Biochemist: The target is UniProt B1L550, with this sequence: MRLPEELLERARDIHSEAPSHRIKLDRVGSFGLKVPVEFKGFLLLAEADVWVSLPEGRRGVDLSRQVEAIYELSNPPKDPFSLCREAAISLLEKLNYADSSGVSIRFDAPLQDGESLKYYGVEISSIASDEIINKIRVEILGMTACPCTAELIRAYKSSEIAATHTQRSLGILEVSTKAEHPDPDKLASIIERAMSSPLRTYTKRPDEGGLVIRSLSNARLAEDVVREMIHLFLEEFGHLPEDTHILAAVRSMESVHMHDIYAERSFSLDEIRKEISSH

The starting design is a 119-residue minibinder: SLTIRVRVIIYGKEVLIMIYFHGISEEVKEKVLEKLLEEIRKIAEELGVTIEYTIYVYNGEISVRIYVKGDDPEKLLEAIARIIELAAELAKKLGDPELAKELKERAKEYIERLEKREE

In silico complex, binder last:
């Protein structure tokens, strides 16, 4: 049933009124929207959040306009980075009372793994105001091998072949920049290369043996995984604006403990360069 | 009552300028838009920048979206300032000199940015 349009002339426009309490809001949005995206030839189902700021003098946000801003741009499906940026701009255009807008898009990115696929987590966002700030978070699992136990076992057997406990570790890179979003595959590669070994969707016994040998030959502390992620990030993305902010972290699900180990460093490019050059 | 708002978003070698109008009578609306767009095109030709635009109408408000592209950041800043000055001139002609003053002050901010880059 569709109500007569003439009613719009008789009804109050609740959203455009002043609120009883004149308090600005930082994020008013529609969260958990399902949108299709096209990424590296795959049609993926993504989850999106859209929001705008709300000034103290406006009672509400036109929420249907928020949803319209991203859904108009999502058919036909397109690259999630363009969708994210264009939707953030469209939000400011359609909801002109806002000082800023934001869009987040989350999906699992496919990655070639031999004859199969594996997936890693991606969340991108674009926040628009008088400029656009792009953020990307990549999460991927890898394998870590403990160097402390490896050294103890080497000393025990007087051999160069070490045995040690191995575990899954979640690597995290998060980048906030005024430039375009970094390539998520490159961020995922940095994380995997910093680990003792990548994880596989499945292996046959000869391949599994090689994976274990690789991890033992490349045993690393969680702290050193984070340091290696930073080193590799600077090699690949040191050209980004100096005020680019990065978080590098590892959460290791240590196989010999009841708890996880966590290491993290956040920095701007300007900050880390000064730190490195002072040594 | 008349309101004019200007939003500027800078991203790489592109600038998006949105000019929002509310309270312009239907009688003068088409002439105002035609004149504004004509002057914007002149600015683009003088500065050697590329301009594209679209016009949207929603709830009696008119928005003009202006995309400015160019390789020279100084020409982009100058284009922003001159387009805001057009909005200020329009506000004055439409009888709101306080709004015109506010917009002129805002245009000055981009001119000051330009002068700092030359130092």
């Amino acid at each position: 049933m569709r109500l007569p349009e003439e009613l719009l002339e008789r009804a109050r426009d609740i959203h455009s009124e002043a609120p009883s309490h004149r308090i600005k809001l930082d994020r008013v949005g529609s969260f958990g929207l399902k949108v299709p995206v096209e990424f590296k030839g795959f049609l993926l189902l993504a989850e999106a959040d859209v929001w705008v700021s709300l000034p103290e003098g406006r009672r509400g946000v036109d929420l249907s306009r928020q949803v319209e801003a991203i859904y108009e741009l999502s058919n036909p499906p397109k690259d999630p980075f363009s969708l994210c940026r264009e939707a953030a701009i469209s939000l400011l255009e359609k909801l002109n009372y806002a000082d800023s807008s934001g869009v987040s898009i989350r999906f699992d990115a496919p990655l070639q793994d031999g004859e199969s696929l594996k997936y890693y987590g991606v969340e991108i966002s674009s926040i628009a105001s008088d400029e656009i700030i792009n953020k990307i978070r990549v999460e991927i699992l890898g394998m870590t091998a403990c160097p402390c136990t490896a050294e103890l076992i080497r000393a025990y057997k007087s051999s160069e072949i070490a045995a040690t406990h191995t575990q899954r570790s979640l690597g995290i890179l998060e980048v906030s920049t005024k430039a375009e979003h970094p390539d998520p595959d490159k961020l995922a590669s940095i994380i995997e290369r910093a680990m003792s070994s990548p994880l596989r969707t499945y292996t046959k016994r000869p391949d599994e043996g090689g994976l274990v040998i690789r991890s033992l030959s490349n045993a690393r502390l969680a702290e050193d995984v984070v340091r290696e992620m930073i080193h590799l990030f600077l090699e690949e993305f040191g050209h980004l604006p100096e005020d680019t902010h990065i978080l590098a972290a590892v959460r290791s699900m240590e196989s010999v403990h009841m708890h996880d180990i966590y290491a993290e460093r956040s920095f701007s490019l300007d900050e880390i360069r000064k730190e490195i050059s002072s040594h | 009552s008349l309101t004019i708002r200007v939003r500027v978003i800078i991203y790489g070698k592109e600038v998006l300028i949105m000019i929002y109008f509310h309270g312009i009578s239907e009688e003068v609306k088409e002439k105002v838009l035609e004149k504004l767009l004509e002057e914007i095109r002149k600015i683009a030709e003088e500065l050697g920048v590329t301009i594209e635009y679209t016009i949207y109408v929603y709830n009696g408000e008119i928005s003009v979206r202006i995309y400015v592209k160019g390789d020279d950041p100084e020409k982009l800043l100058e284009a922003i300032a001159r387009i805001i000055e057009l909005a200020a001139e329009l506000a004055k002609k439409l009888g709101d000199p306080e709004l015109a003053k506010e917009l002129k002050e805002r245009a000055k901010e981009y001119i000051e940015r330009l002068e700092k880059r030359e130092e």

How does it sit?

Structural biologist: All the structures and binding outcomes here are computed, not measured. The binder lays a sheet against the target. On strand 1, I10 pairs backbone to backbone with target D130, I9 and Y11 rest against target I132, and R5 and R7 hydrogen-bond to the target's loop backbone around N96. From strands 2, 3 and 4, the binder's M18, Y56 and R65 converge on E93 in a target helix.

Biochemist: Does the binder mutation Y20S do anything to binding at all?

Structural biologist: Not really, it's predicted to be neutral, so the start remains the baseline. On strand 2, Y20 hydrogen-bonds to target L92's backbone and leans on N96, whereas serine only grazes N96. New contacts from binder I9 and I10 may compensate.

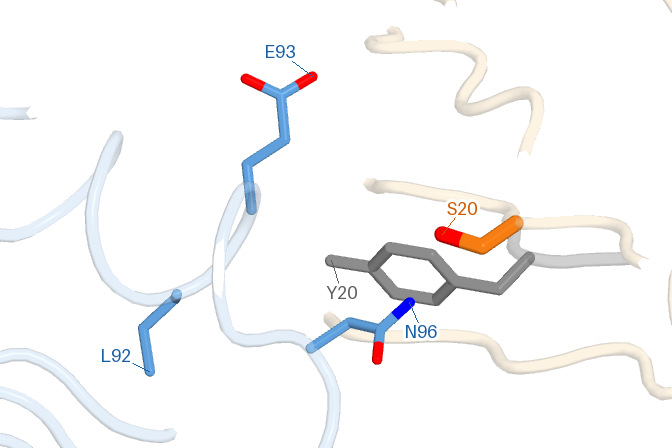
Close-up of Y20S, with the old side chain gray, the new one orange, and target L92, E93 and N96 blue. Only one of the repeated predictions is pictured each time, with dashes for its possible hydrogen bonds; the text counts only contacts that most of the models share.

Biochemist: Is M18A a gain-of-affinity mutation?

Structural biologist: No, it reduces predicted affinity. M18, also on strand 2, lies against target E93. Alanine presumably leaves a gap, but this mutant can't be placed reliably on the target.

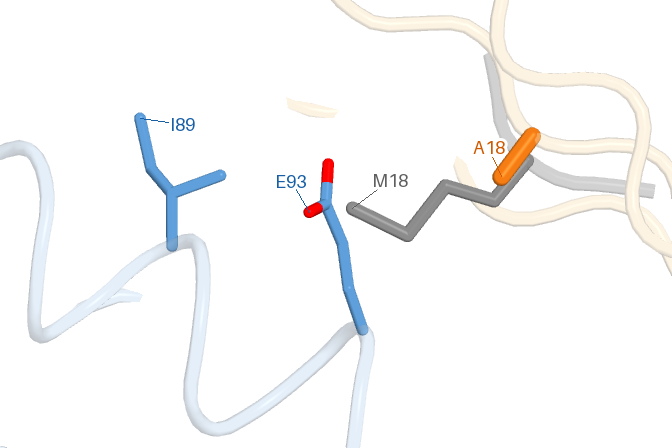
Close-up of M18A with target I89 and E93.

Biochemist: How does predicted affinity respond to M18N?

Structural biologist: It falls, and again the binding arrangement is uncertain. Short, polar asparagine probably can't replace methionine's packing against target E93.

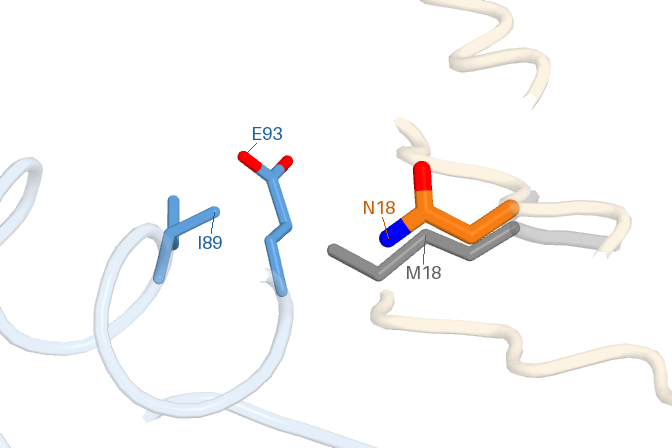
Close-up of M18N with target I89 and E93.

Biochemist: Does M18F affect binding?

Structural biologist: Yes, it strengthens predicted binding and becomes the baseline. Phenylalanine keeps the contact with target E93. Binder Y20 shifts its hydrogen bond to that residue's backbone, and binder E61 loses its bond to target N96. Given alanine and asparagine, I infer that this position favors hydrophobic bulk, with a ring covering the helix better than methionine.

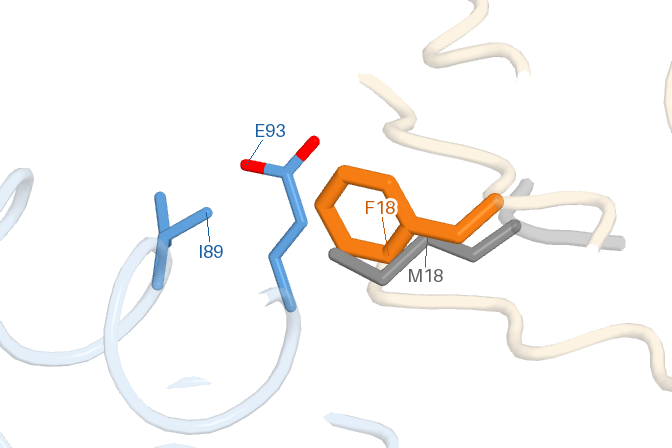
Close-up of M18F with target I89 and E93.

Biochemist: Does S63Q gain affinity over that baseline?

Structural biologist: No, modelled affinity drops. On strand 4, serine has no lasting target contact, and glutamine merely brushes target E93. Other binder residues gain interactions, so the contacts don't explain the loss.

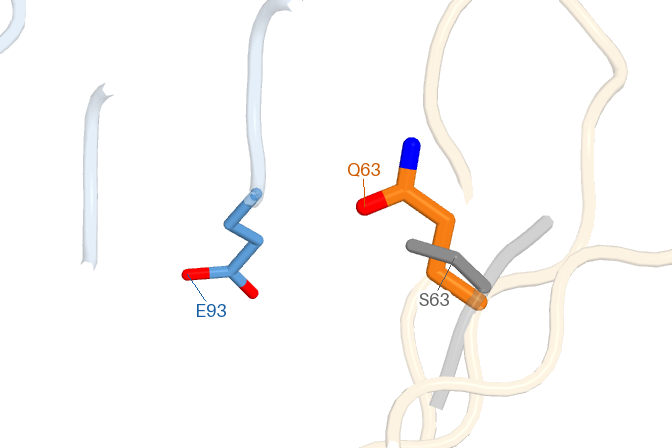
Close-up of S63Q with target E93.

Biochemist: Describe the effect of Y58E.

Structural biologist: Predicted affinity holds steady, and Y58 stays. This strand 3 tyrosine rests against the target's R65, while glutamate forms a salt bridge with it. Charge pairing and aromatic packing seem an even trade here.

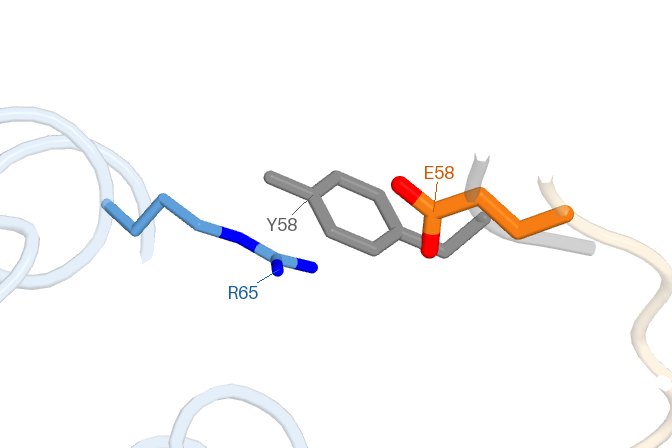
Close-up of Y58E with target R65.

Biochemist: Does Y56N make any difference?

Structural biologist: Yes, it slightly weakens predicted binding. Y56, on strand 3, only skims target E93, while asparagine hydrogen-bonds to it. The contacts offer no clear reason for the decline, although a new hydrogen bond needn't repay the cost of displacing water.

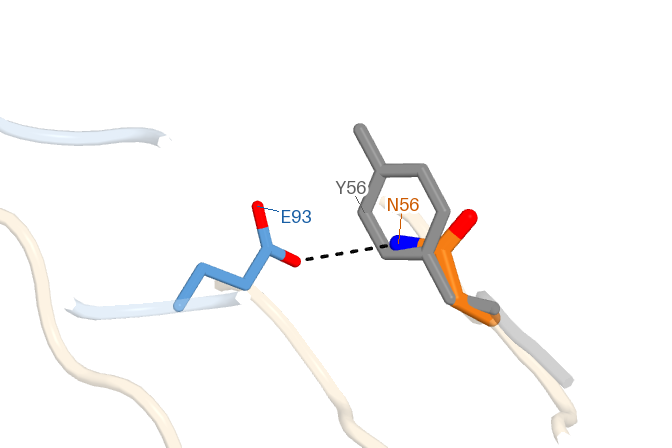
Close-up of Y56N with target E93.

Biochemist: Is S63R a gain-of-affinity mutation?

Structural biologist: Yes, computed affinity improves slightly, so it joins M18F in the baseline. Arginine reaches the backbone of target E93, making a hydrogen bond that serine lacks. Its length and charge may explain why it helps where glutamine doesn't. Binder I9 also meets target I89, and binder Y56 bonds to E93, but both do so in the glutamine mutant too.

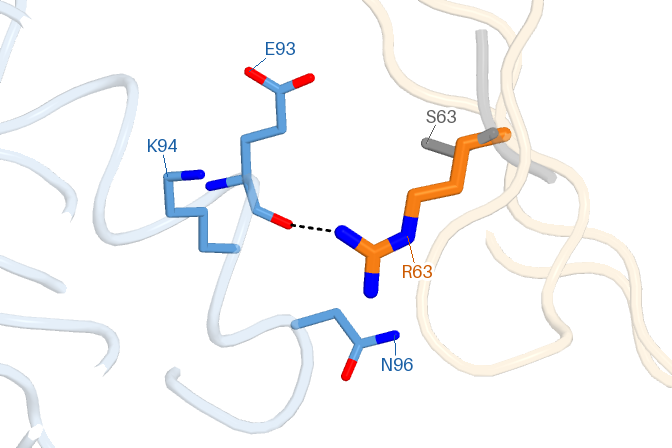
Close-up of S63R with target E93, K94 and N96.

Biochemist: What happens to predicted affinity with L16I?

Structural biologist: It stays about level, and the baseline stands. Leucine on strand 2 sits against target I89, which isoleucine scarcely reaches. Binder R63 trades its backbone bond for a salt bridge with target E93, while binder Y56 and Y58 lose contacts. The changes may cancel out.

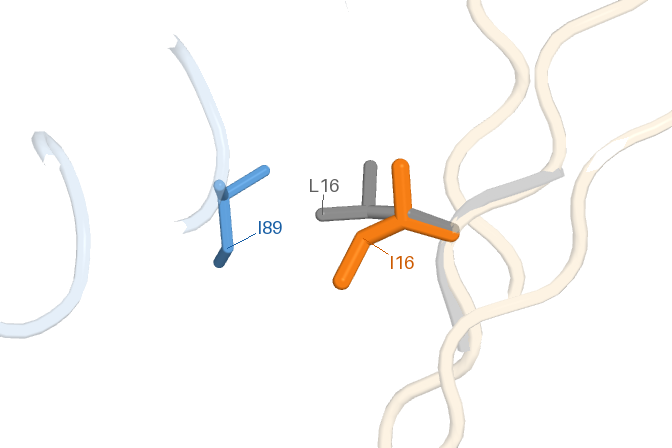
Close-up of L16I with target I89.

Biochemist: Does R7S do anything to binding?

Structural biologist: Yes, it greatly weakens predicted binding. R7 lies along target L92 and hydrogen-bonds to the backbone of L92, N96 and A98. The serine mutant has no dependable placement. Arginine's branched tip suits a cluster of backbone carbonyls, so it probably anchors strand 1.

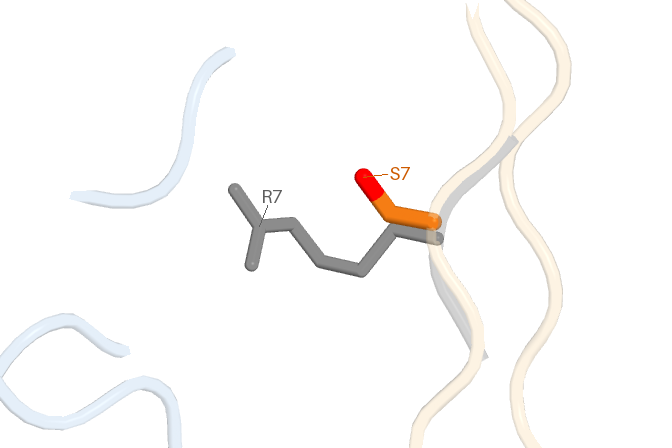
Close-up of R7S, with the old binder overlaid on the new pose and no target residue near enough to draw.

Biochemist: Does L16W increase affinity?

Structural biologist: Yes, predicted affinity improves, and this mutant becomes the baseline. Tryptophan contacts target I89 just as leucine does, so no new partner explains the gain. Its broad ring may bury more of that hydrophobic side chain than leucine or isoleucine can.

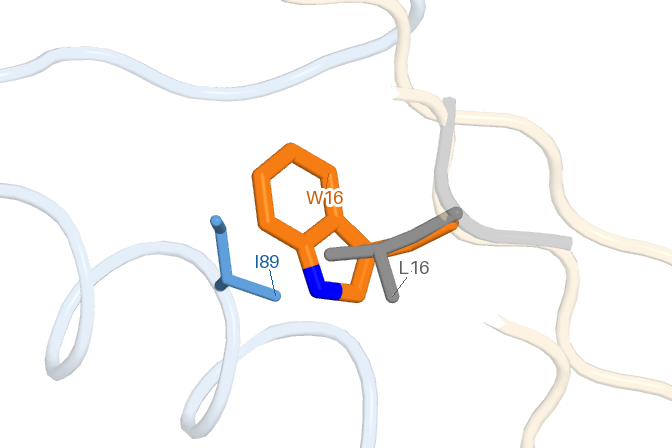
Close-up of L16W with target I89.

Biochemist: Describe the change with R63N.

Structural biologist: Predicted affinity falls slightly. In this baseline, R63 hydrogen-bonds to the backbone of target E93 and K94, whereas asparagine makes no persistent contact. That again suggests reach matters here.

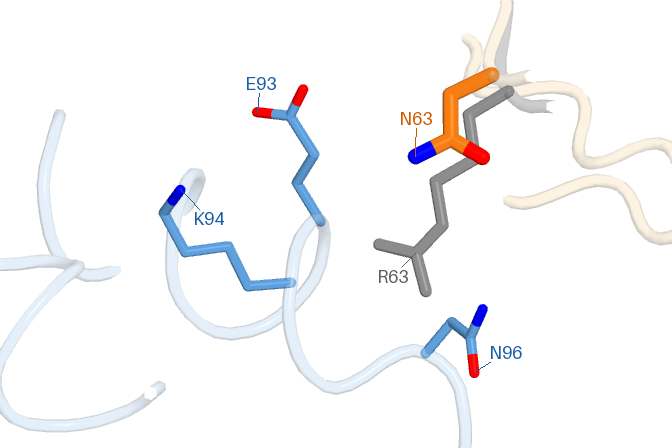
Close-up of R63N with target E93, K94 and N96.

Biochemist: Does R5T alter binding?

Structural biologist: Not really, it's modelled as neutral, and R5 stays. Threonine gives up the hydrogen bond to target N96's backbone, and binder R7 loses its bond to L92's. Those particular bonds appear dispensable.

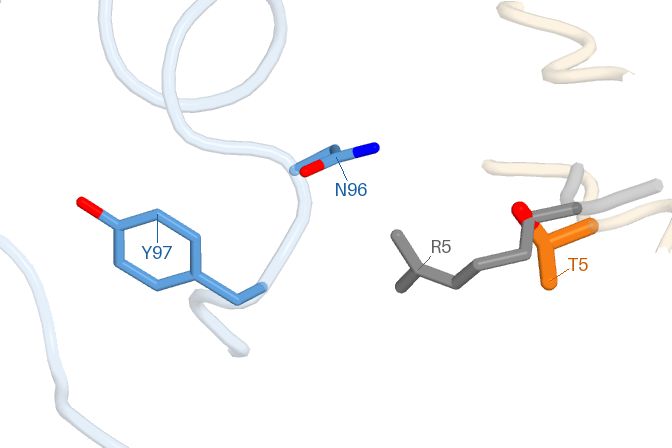
Close-up of R5T with target N96 and Y97.

Biochemist: Is R65Y on the binder a gain in affinity?

Structural biologist: No, it sharply reduces predicted affinity. This strand 4 arginine presses against target E93 and forms a salt bridge with it, while tyrosine only brushes target I89. Binder R7 and E61 also lose hydrogen bonds. The missing charge pair is the likeliest cause.

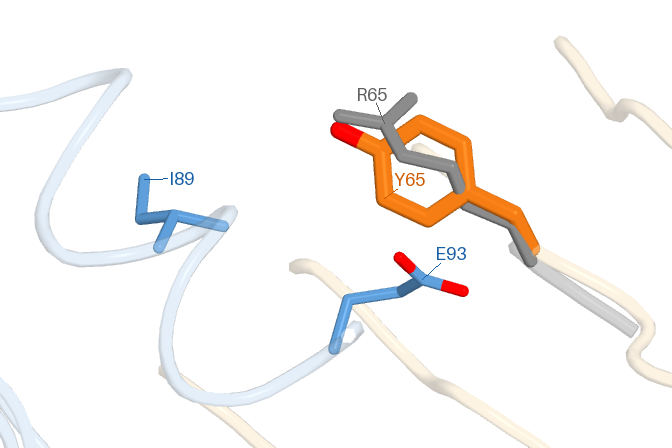
Close-up of binder R65Y with target I89 and E93.

Biochemist: Which design comes out best overall?

Structural biologist: L16W+M18F+S63R, which is predicted to bind far better than the start, with a confidently modelled interface. Its sequence is: SLTIRVRVIIYGKEVWIFIYFHGISEEVKEKVLEKLLEEIRKIAEELGVTIEYTIYVYNGEIRVRIYVKGDDPEKLLEAIARIIELAAELAKKLGDPELAKELKERAKEYIERLEKREE

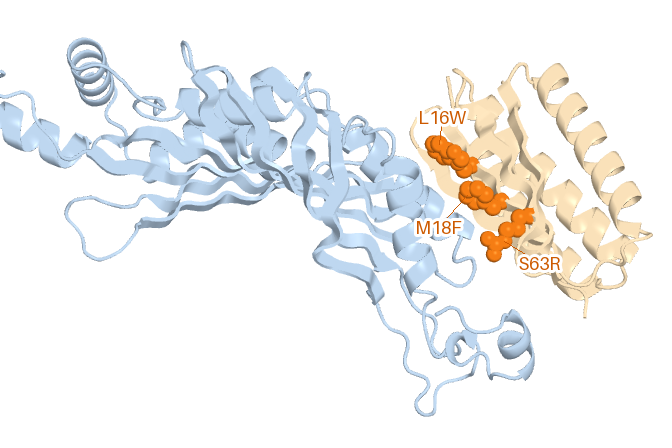
The final complex, with the target pale blue, the binder pale orange, and the L16W+M18F+S63R side chains as orange spheres.

Biochemist: So what does this target want from a binder?

Structural biologist: The predictions favor arginine at binder position 7, to engage the backbone around target N96, and at 65, to pair with target E93. Replacing these brings the largest computed losses. They also favor large aromatics at 16 and 18 over target I89 and E93 and, more modestly, arginine at 63 and tyrosine at 56. Binder I9, I10 and Y11 stay against the target's D130 to N134 stretch, though no mutant tests them.

Binder positions 5, 20 and 58 tolerate the replacements tried. The predictions argue against small or polar residues at 18, amides at 56 or 63, serine at 7 and tyrosine at 65.